# Reshaping a nanobody against a nucleotidyltransferase

Our target was a nucleotidyltransferase family protein from Verrucomicrobiales.

Target sequence: MILSQELIHIVNAMANEGIAYAVCGGFAVGLHGYPRMTFDLDLLIQESDVGRFAAAVRPLGFDVVAGTFAFRRGTPQETRFWRVSKHDGPDHLVLDALLVTPVFEKVWQTRQRMEFDGHEVWVVSRDGLAIMKTLSGRAKDLADLKNLGILPGDEEQPEPV

Starting nanobody, numbered sequentially along the chain: QVQLQESGGGLEQPGGSLRLSCATSGVTDTLEETGWYRQAPGKQRELVATFTSDGDTMYADFVEGRFTISRDNAKNTVYLQMNGLRPEDTAVYYCHALVFNSAKGVLRLYWGQGTQVTVSS

Here is the predicted structure of the unmutated complex.
């Protein structure tokens, strides 16, 4: 499995079915110029499109459905997603479809087109990434925000005089 | 070698409680997720709850707040506290682990042997 080729197949399938989406997560950080190792794929989609999305990616081998989930259930940072996986022998690729909710509405509205490897992809904006990464607040998310220039770098502490 | 050992299954009445445990050993790379799937007779295996390396929890919608996943990092063990049990929760519960293999740049999925949960009707 080559992650970039899997993404290209997915976005082509989404375009063929007319399903709106935006690439987010670690791959999107890379598309914005700060590639880092990432091992799963994250897309933002409308909740009403989950059925169409599932049907579109099944022929690509994404047929191990985990279902609909909530991160941080019951908190202000709750997010919902639908997860499906593809396996190739022992290797496993997770595809998460994050669902557009009110907390992600601005992220959705500001999504933008990019060229990746000769293909057109829709991606969350840098501001959209900032909203999503700030909401999650994990150590790798804070590092991404620093690399994107949204938070100050962690180079030095000022010394008092 | 990655190994997962489940325990804590059994027979309960509706409304009862069980606590499942899963001890993880042999992980030499990054353990990205640990958690629980279940499989009822004649159904596909479905994800119940997971605990991520960053301390986040994820729950399937059917859990409806009845189950709580937790982790004891010192023991490399995740727990599933199952309250308000219903007959439809009857299934084999499998512990799982997603481990990032840094040499190949891919995730690997590992399973326990499963523990039976039976809720009488």
């Amino acid at each position: 499995m080559i992650l970039s080729q899997e993404l290209i197949h997915i976005v082509n399938a989404m375009a063929n079915e007319g399903i709106a989406y935006a690439v987010c997560g670690g791959f999107a950080v890379g598309l914005h110029g700060y590639p880092r190792m990432t091992f799963d794929l994250d897309l933002l989609i409308q909740e009403s499109d989950v059925g169409r999305f599932a049907a579109a990616v099944r022929p690509l081998g994404f047929d191990v459905v985990a279902g609909t989930f909530a991160f941080r259930r019951g908190t202000p940072q709750e997010t919902r997603f639908w997860r499906v996986s593809k396996h190739d022998g022992p290797d496993h690729l997770v595809l998460d479809a994050l669902l557009v909710t009110p907390v992600f509405e601005k992220v959705w509205q500001t999504r933008q087109r990019m060229e990746f490897d000769g293909h057109e992809v829709w991606v969350v904006s840098r501001d959209g990434l900032a909203i999503m990464k700030t909401l999650s607040g994990r150590a790798k998310d804070l590092a991404d925000l620093k690399n994107l220039g949204i938070l100050p770098g962690d180079e030095e502490q000022p010394e008092p005089v | 070698q990655v190994q997962l050992q489940e325990s804590g299954g059994g027979l309960e009445q509706p409304g009862g409680s069980l606590r499942l445990s899963c001890a993880t050993s042999g992980v030499t790379d990054t353990l990205e997720e640990t958690g629980w799937y279940r499989q009822a007779p004649g159904k596909q295996r479905e994800l119940v709850a997971t605990f991520t390396s960053d301390g986040d929890t994820m729950y399937a919608d059917f859990v409806e707040g009845r189950f709580t996943i937790s982790r004891d990092n010192a023991k490399n063990t995740v727990y599933l506290q199952m309250n308000g049990l219903r007959p439809e929760d009857t299934a084999v519960y499998y512990c799982h682990a997603l481990v990032f293999n840094s040499a190949k740049g891919v995730l690997r999925l590992y399973w326990g042997q499963g523990t039976q949960v039976t809720v009488s009707s």

All structures and binding effects here were computed, and none was measured.

## 1. L98F, L107I and L109F

We began in the binder's CDR3, where all three leucines rested against target H92. L107 also touched target F39 and hydrogen-bonded to H92, backbone to backbone.

These swaps gave what was likely a far poorer binder, so the starting design remained the template, our running best. No reliable pose emerged. Crowding around H92 was plausible, but no single swap could be blamed.

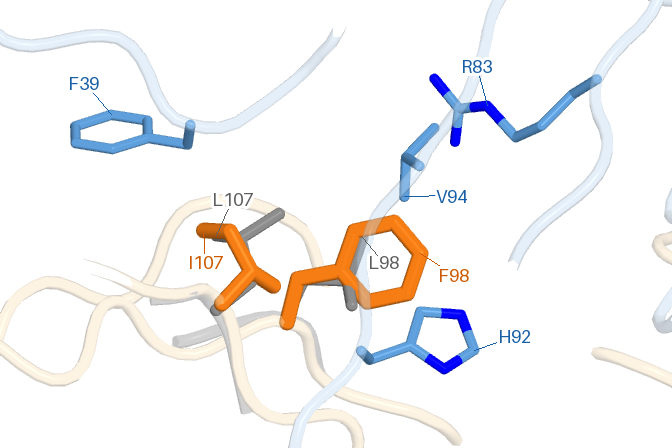
L107I and L98F near target F39, R83, H92 and V94, with old side chains gray, new ones orange and target residues blue. Each close-up shows one of several predicted models, with close polar atoms joined by dashes; the discussion ignores those that don't recur across predictions.

## 2. D56E and F100L

In CDR2, D56 touched target F71 and formed a salt bridge with R72. In CDR3, F100 lay against target M37 and F39.

The predicted hold on the target was stronger, and this variant became the template. E56 kept its partners and added target R138, while L100 retained only F39. Binder Y37 and L47 gained contacts with target A66. Glutamate's longer reach may have helped, though either swap could have been responsible.

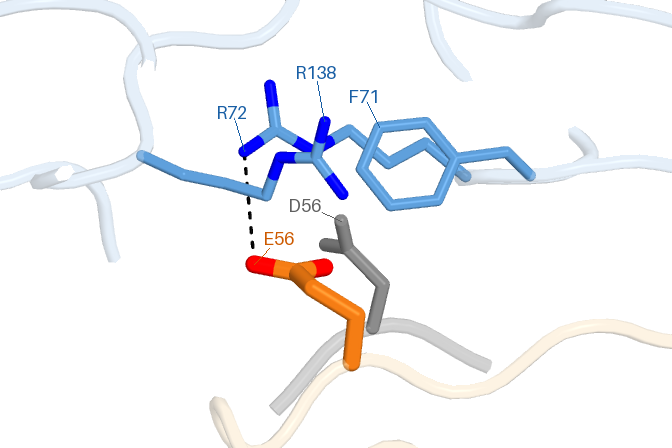
D56E beside target F71, R72 and R138.

## 3. Y59I

The backbone of CDR2's Y59 hydrogen-bonded to that of target A70.

With isoleucine here, predicted binding dropped, and we kept the template. I59 only grazed target F69, A70 and R73, and the hydrogen bond disappeared. Perhaps the branched side chain disturbed the backbone alignment.

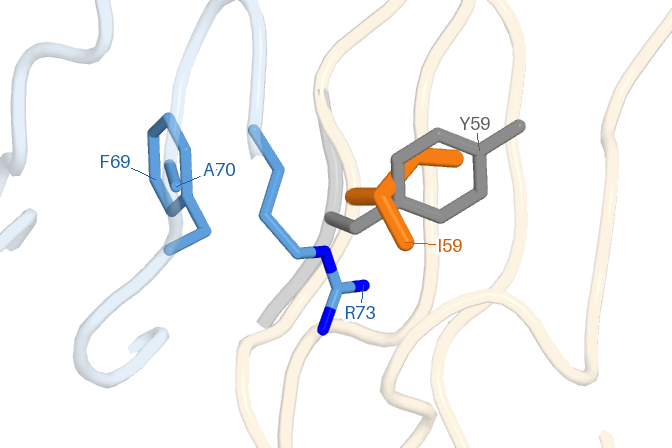
Y59I beside target F69, A70 and R73.

## 4. T57N and Y59R

This variant changed Y59, with its bond to target A70, together with T57, which brushed target A70, F71 and R72.

The computed consequence was weakened binding, so neither swap stayed. N57 only skimmed F71, and R59 lost the A70 bond. Its positive charge may have been unwelcome near target R73, although T57N could also have contributed.

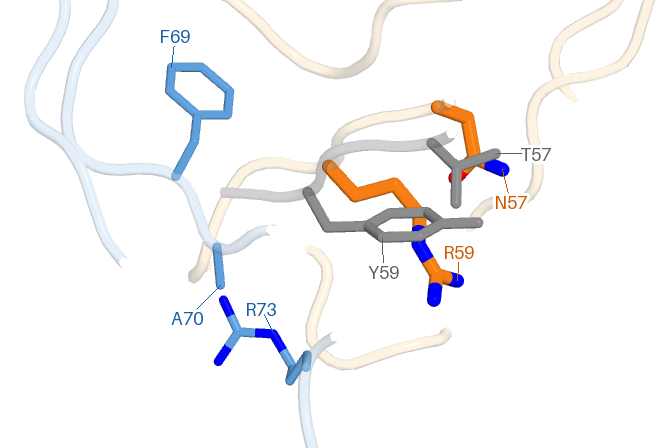
Y59R and T57N near target F69, A70 and R73.

## 5. G105Y

Back in CDR3, G105 made only glancing contact with target F39.

Tyrosine here gave a likely better binder, our new template. Y105 settled against target M37, T38 and F39 and hydrogen-bonded to the M37 backbone, while binder E32 regained a contact with F39. The ring apparently covered a largely greasy patch that glycine had left open.

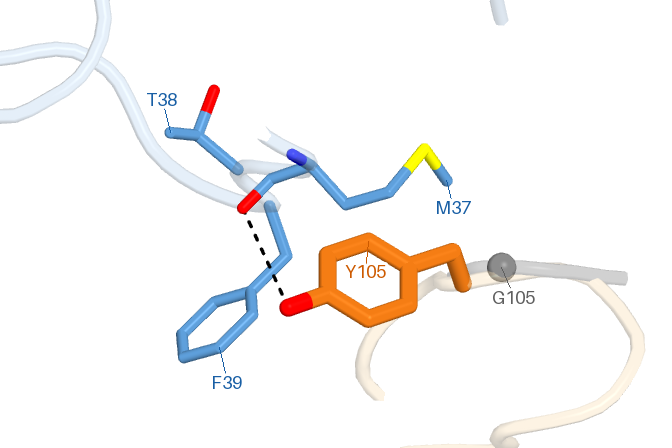
G105Y beside target M37, T38 and F39.

## 6. Y105G and V106K

Binder Y105 now covered target M37 through F39, and its neighbor V106 leaned on target D91.

In this variant, the modelled hold was weaker, and the template stood. K106 kept D91 and hydrogen-bonded to the backbone of target M1, but G105 scarcely reached F39. The new bond seemingly could not repay the loss of the ring.

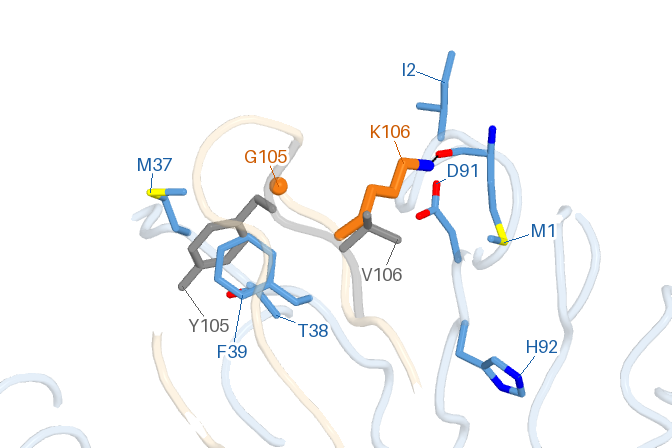
Y105G and V106K near target M1, M37, F39 and D91.

## 7. L107A

Binder L107 touched target F39 and H92 while pairing with the H92 backbone.

Given alanine, predicted binding fell sharply, and leucine stayed. The backbone bond survived, but the side-chain packing vanished, as did the binder's contacts with target A66. This suggested that backbone pairing needed hydrophobic bulk behind it.

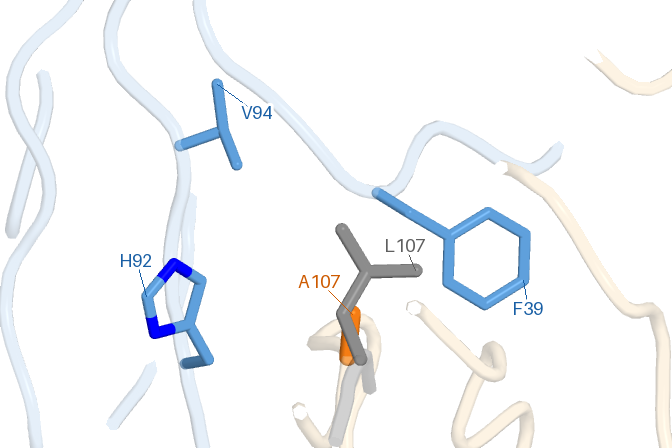
L107A beside target F39, H92 and V94.

## 8. E56D, Y105G and V106M

Here binder E56 formed a salt bridge with target R72, Y105 covered target M37 through F39, and V106 met target D91.

The expected consequence was greatly weakened binding, so we retained the template. D56 kept the salt bridge and M106 added target M1, but the tyrosine's contacts were largely gone, and binder L107 stopped packing against target H92. Those CDR3 losses probably mattered, though the swaps could not be separated.

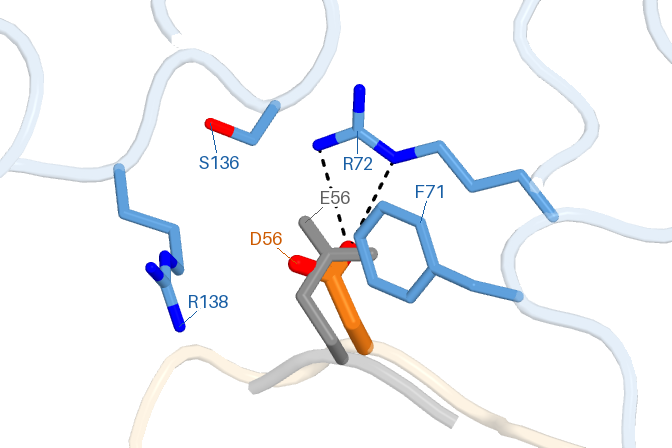
E56D beside target F71, R72, S136 and R138.

## 9. R108L

In CDR3, R108 formed a salt bridge with target D91, lay against P90 and hydrogen-bonded to the P90 backbone.

Leucine made this likely a much poorer binder than the template, and it was dropped. The complex could not be modelled with confidence. A hydrocarbon side chain offered D91 no countercharge, which may have removed an anchor.

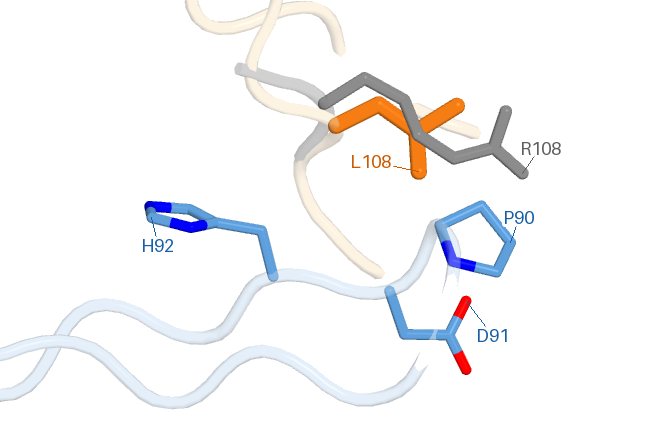
R108L beside target P90, D91 and H92.

## 10. E32F

Over in CDR1, E32 rested against target F39.

In the E32F variant, the predicted hold was far weaker, so glutamate remained. Rather than stacking with F39, the new ring merely brushed target D40. Binder Y105 also lost its hydrogen bond to target M37 and its contact with T38, suggesting that the bulk unsettled CDR3.

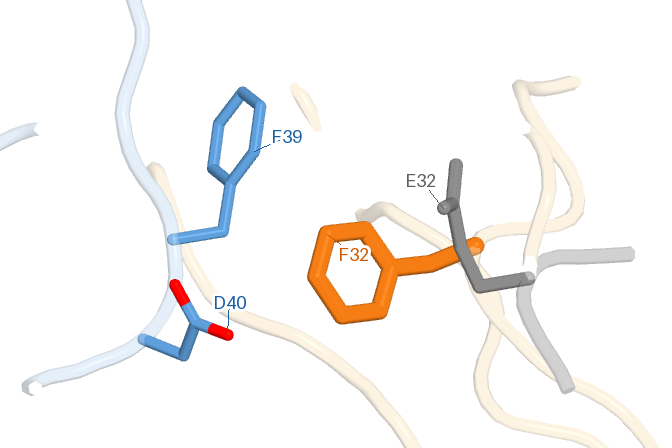
E32F beside target F39 and D40.

## 11. R108M

We returned to binder R108 and its partners, target P90 and D91.

With methionine, computed binding dropped steeply, and the template was unchanged. Again, no dependable pose appeared. Methionine is long and flexible but uncharged, so arginine's charge and hydrogen bonding seemed to be what counted.

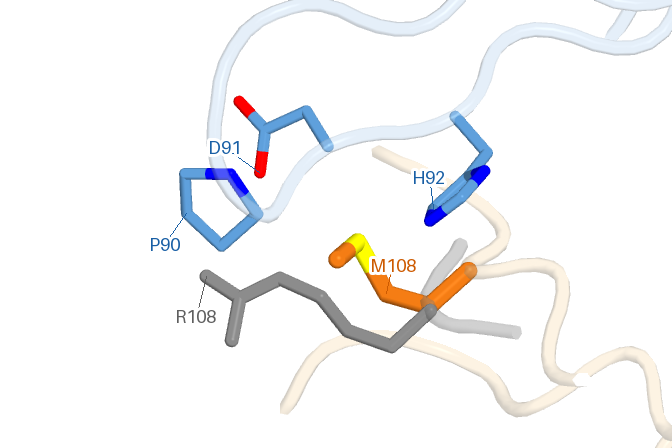
R108M beside target P90, D91 and H92.

## 12. Y105S

This swap put serine in place of the CDR3 ring that spanned target M37, T38 and F39.

The predicted consequence was severely weakened binding, and tyrosine stayed. S105 touched only F39, and the hydrogen bond to M37 was lost. A hydroxyl was apparently little use without the ring's reach and surface.

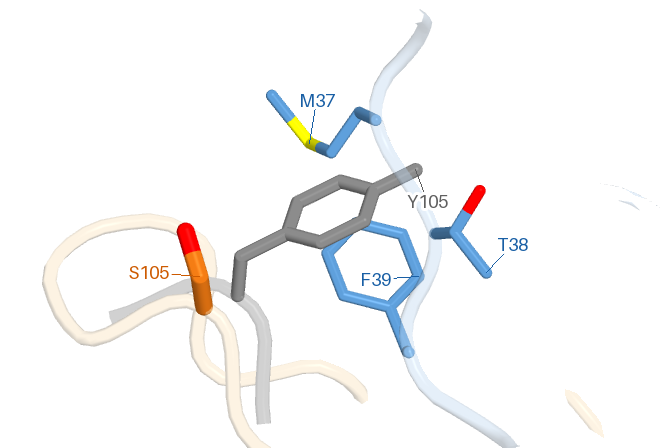
Y105S beside target M37, T38 and F39.

## 13. L107M

Next, methionine replaced the CDR3 leucine lying against target F39 and H92.

This was likely a poorer binder, so the template held. M107 kept F39 and the backbone bond, but traded packing against H92 for target V94. Binder Y105 also lost its bond to target M37. Shape, as well as greasiness, appeared to matter.

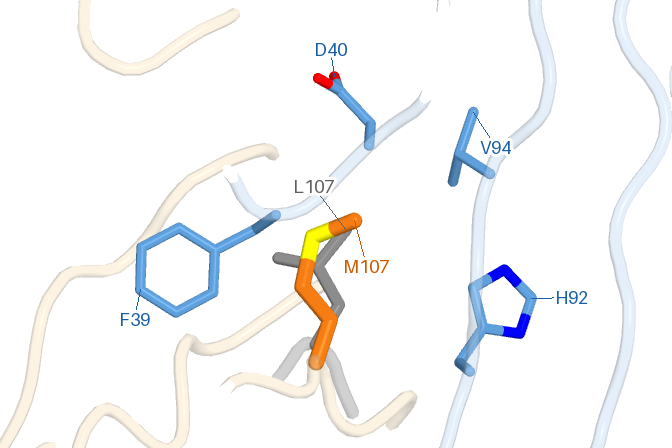
L107M beside target F39, D40, H92 and V94.

## 14. E32Q and Y105G

Both binder residues touched target F39, with Y105 extending to M37 and T38.

The variant's modelled hold was weaker, and neither swap was kept. Q32 found no lasting partner, and G105 hardly met F39. Losing the ring was a plausible explanation, leaving the effect of E32Q uncertain.

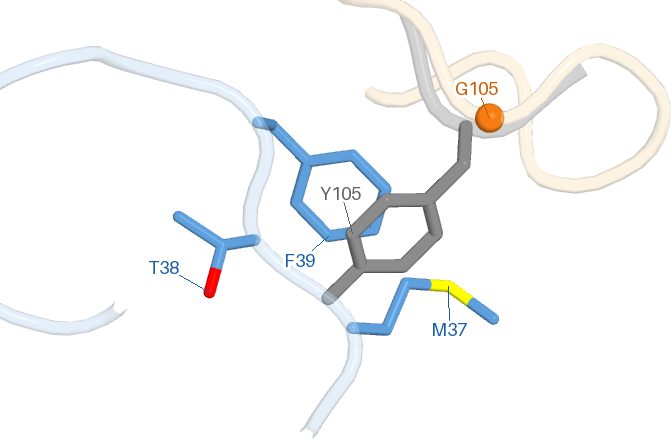
Y105G beside target M37, T38 and F39.

## 15. Y59D

We revisited CDR2's Y59, with its backbone bond to target A70.

Given aspartate, predicted binding rose, and we had a new template. D59 preserved that bond and engaged target R73 through packing, a salt bridge and a backbone hydrogen bond. Binder A60 also bonded to R73, and D61 paired with the backbone of target T68. Unlike isoleucine or arginine, aspartate complemented R73's charge, which probably explained the gain.

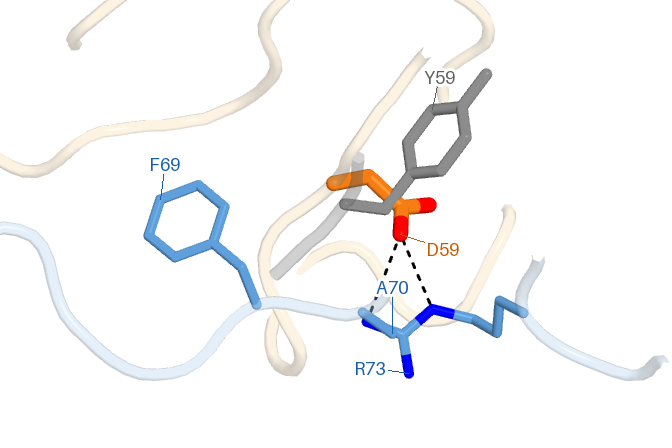
Y59D beside target F69, A70 and R73.

## 16. M58F

Next door, binder M58 nestled against target F71 and F81.

The computed consequence was preserved binding, about level with the template, so the swap was not adopted. F58 added target F69 and R83, and binder D54 gained a salt bridge with target K140, while binder Y105 lost target T38. The extra contacts brought no clear predicted advantage.

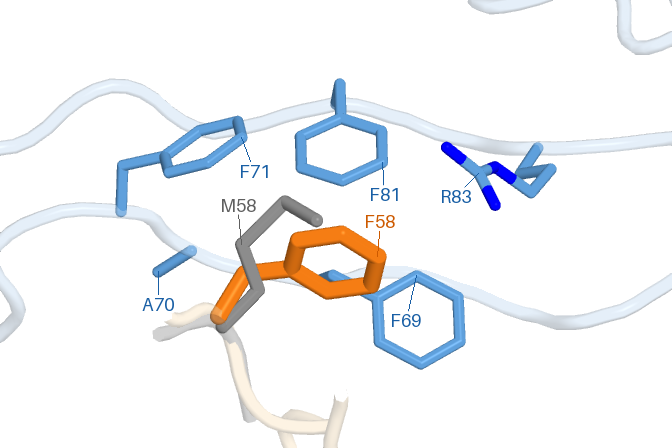
M58F beside target F69, F71, F81 and R83.

## 17. M58F, L98T and L109T

This variant combined the swap at M58, facing target F71 and F81, with two in CDR3. There, L98 and L109 touched target H92, and L109 also reached H87.

It was likely a better binder, and all three swaps were kept. F58 met target F69, F71 and F81. The threonines only skimmed the target, but binder L107 gained target V94 and further hydrogen bonding to H92, while V106 reached target M1. Since M58F alone had been neutral, the smaller residues may have let CDR3 settle, possibly in concert with F58.

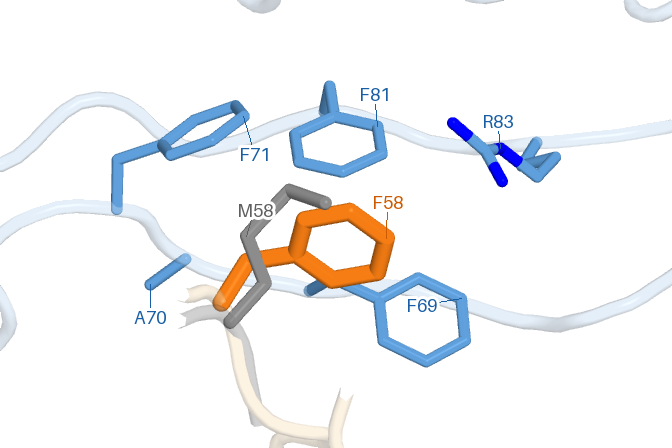
M58F beside target F69, A70, F71, F81 and R83.

## What this target wants

That variant was the best overall, carrying D56E, M58F, Y59D, L98T, F100L, G105Y and L109T. It had a confidently modelled interface and was predicted to bind far better than the starting nanobody.

Final sequence: QVQLQESGGGLEQPGGSLRLSCATSGVTDTLEETGWYRQAPGKQRELVATFTSDGETFDADFVEGRFTISRDNAKNTVYLQMNGLRPEDTAVYYCHATVLNSAKYVLRTYWGQGTQVTVSS

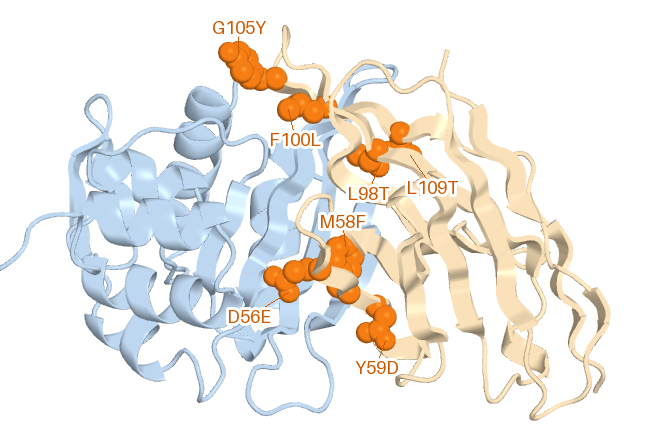
The final complex, with the target pale blue, the binder pale orange and changed side chains as orange spheres.

Around CDR2, the predictions favored acidic residues facing the target's arginines, most clearly binder D59 opposite R73. Binder E56 paired with R72, while the untested D54 met R138 and D61 met R73 and R80. At binder position 58, either methionine or phenylalanine suited the target's aromatic cluster.

In CDR3, the predictions favored tyrosine at 105 over target M37 and F39, leucine at 107 against H92, and arginine at 108 opposite D91. Threonines at 98 and 109 fared well, though only tested together with M58F.

They argued against shrinking binder positions 105 or 107, removing the charge at 108, placing phenylalanine at 32, or losing the backbone pairing between 59 and target A70.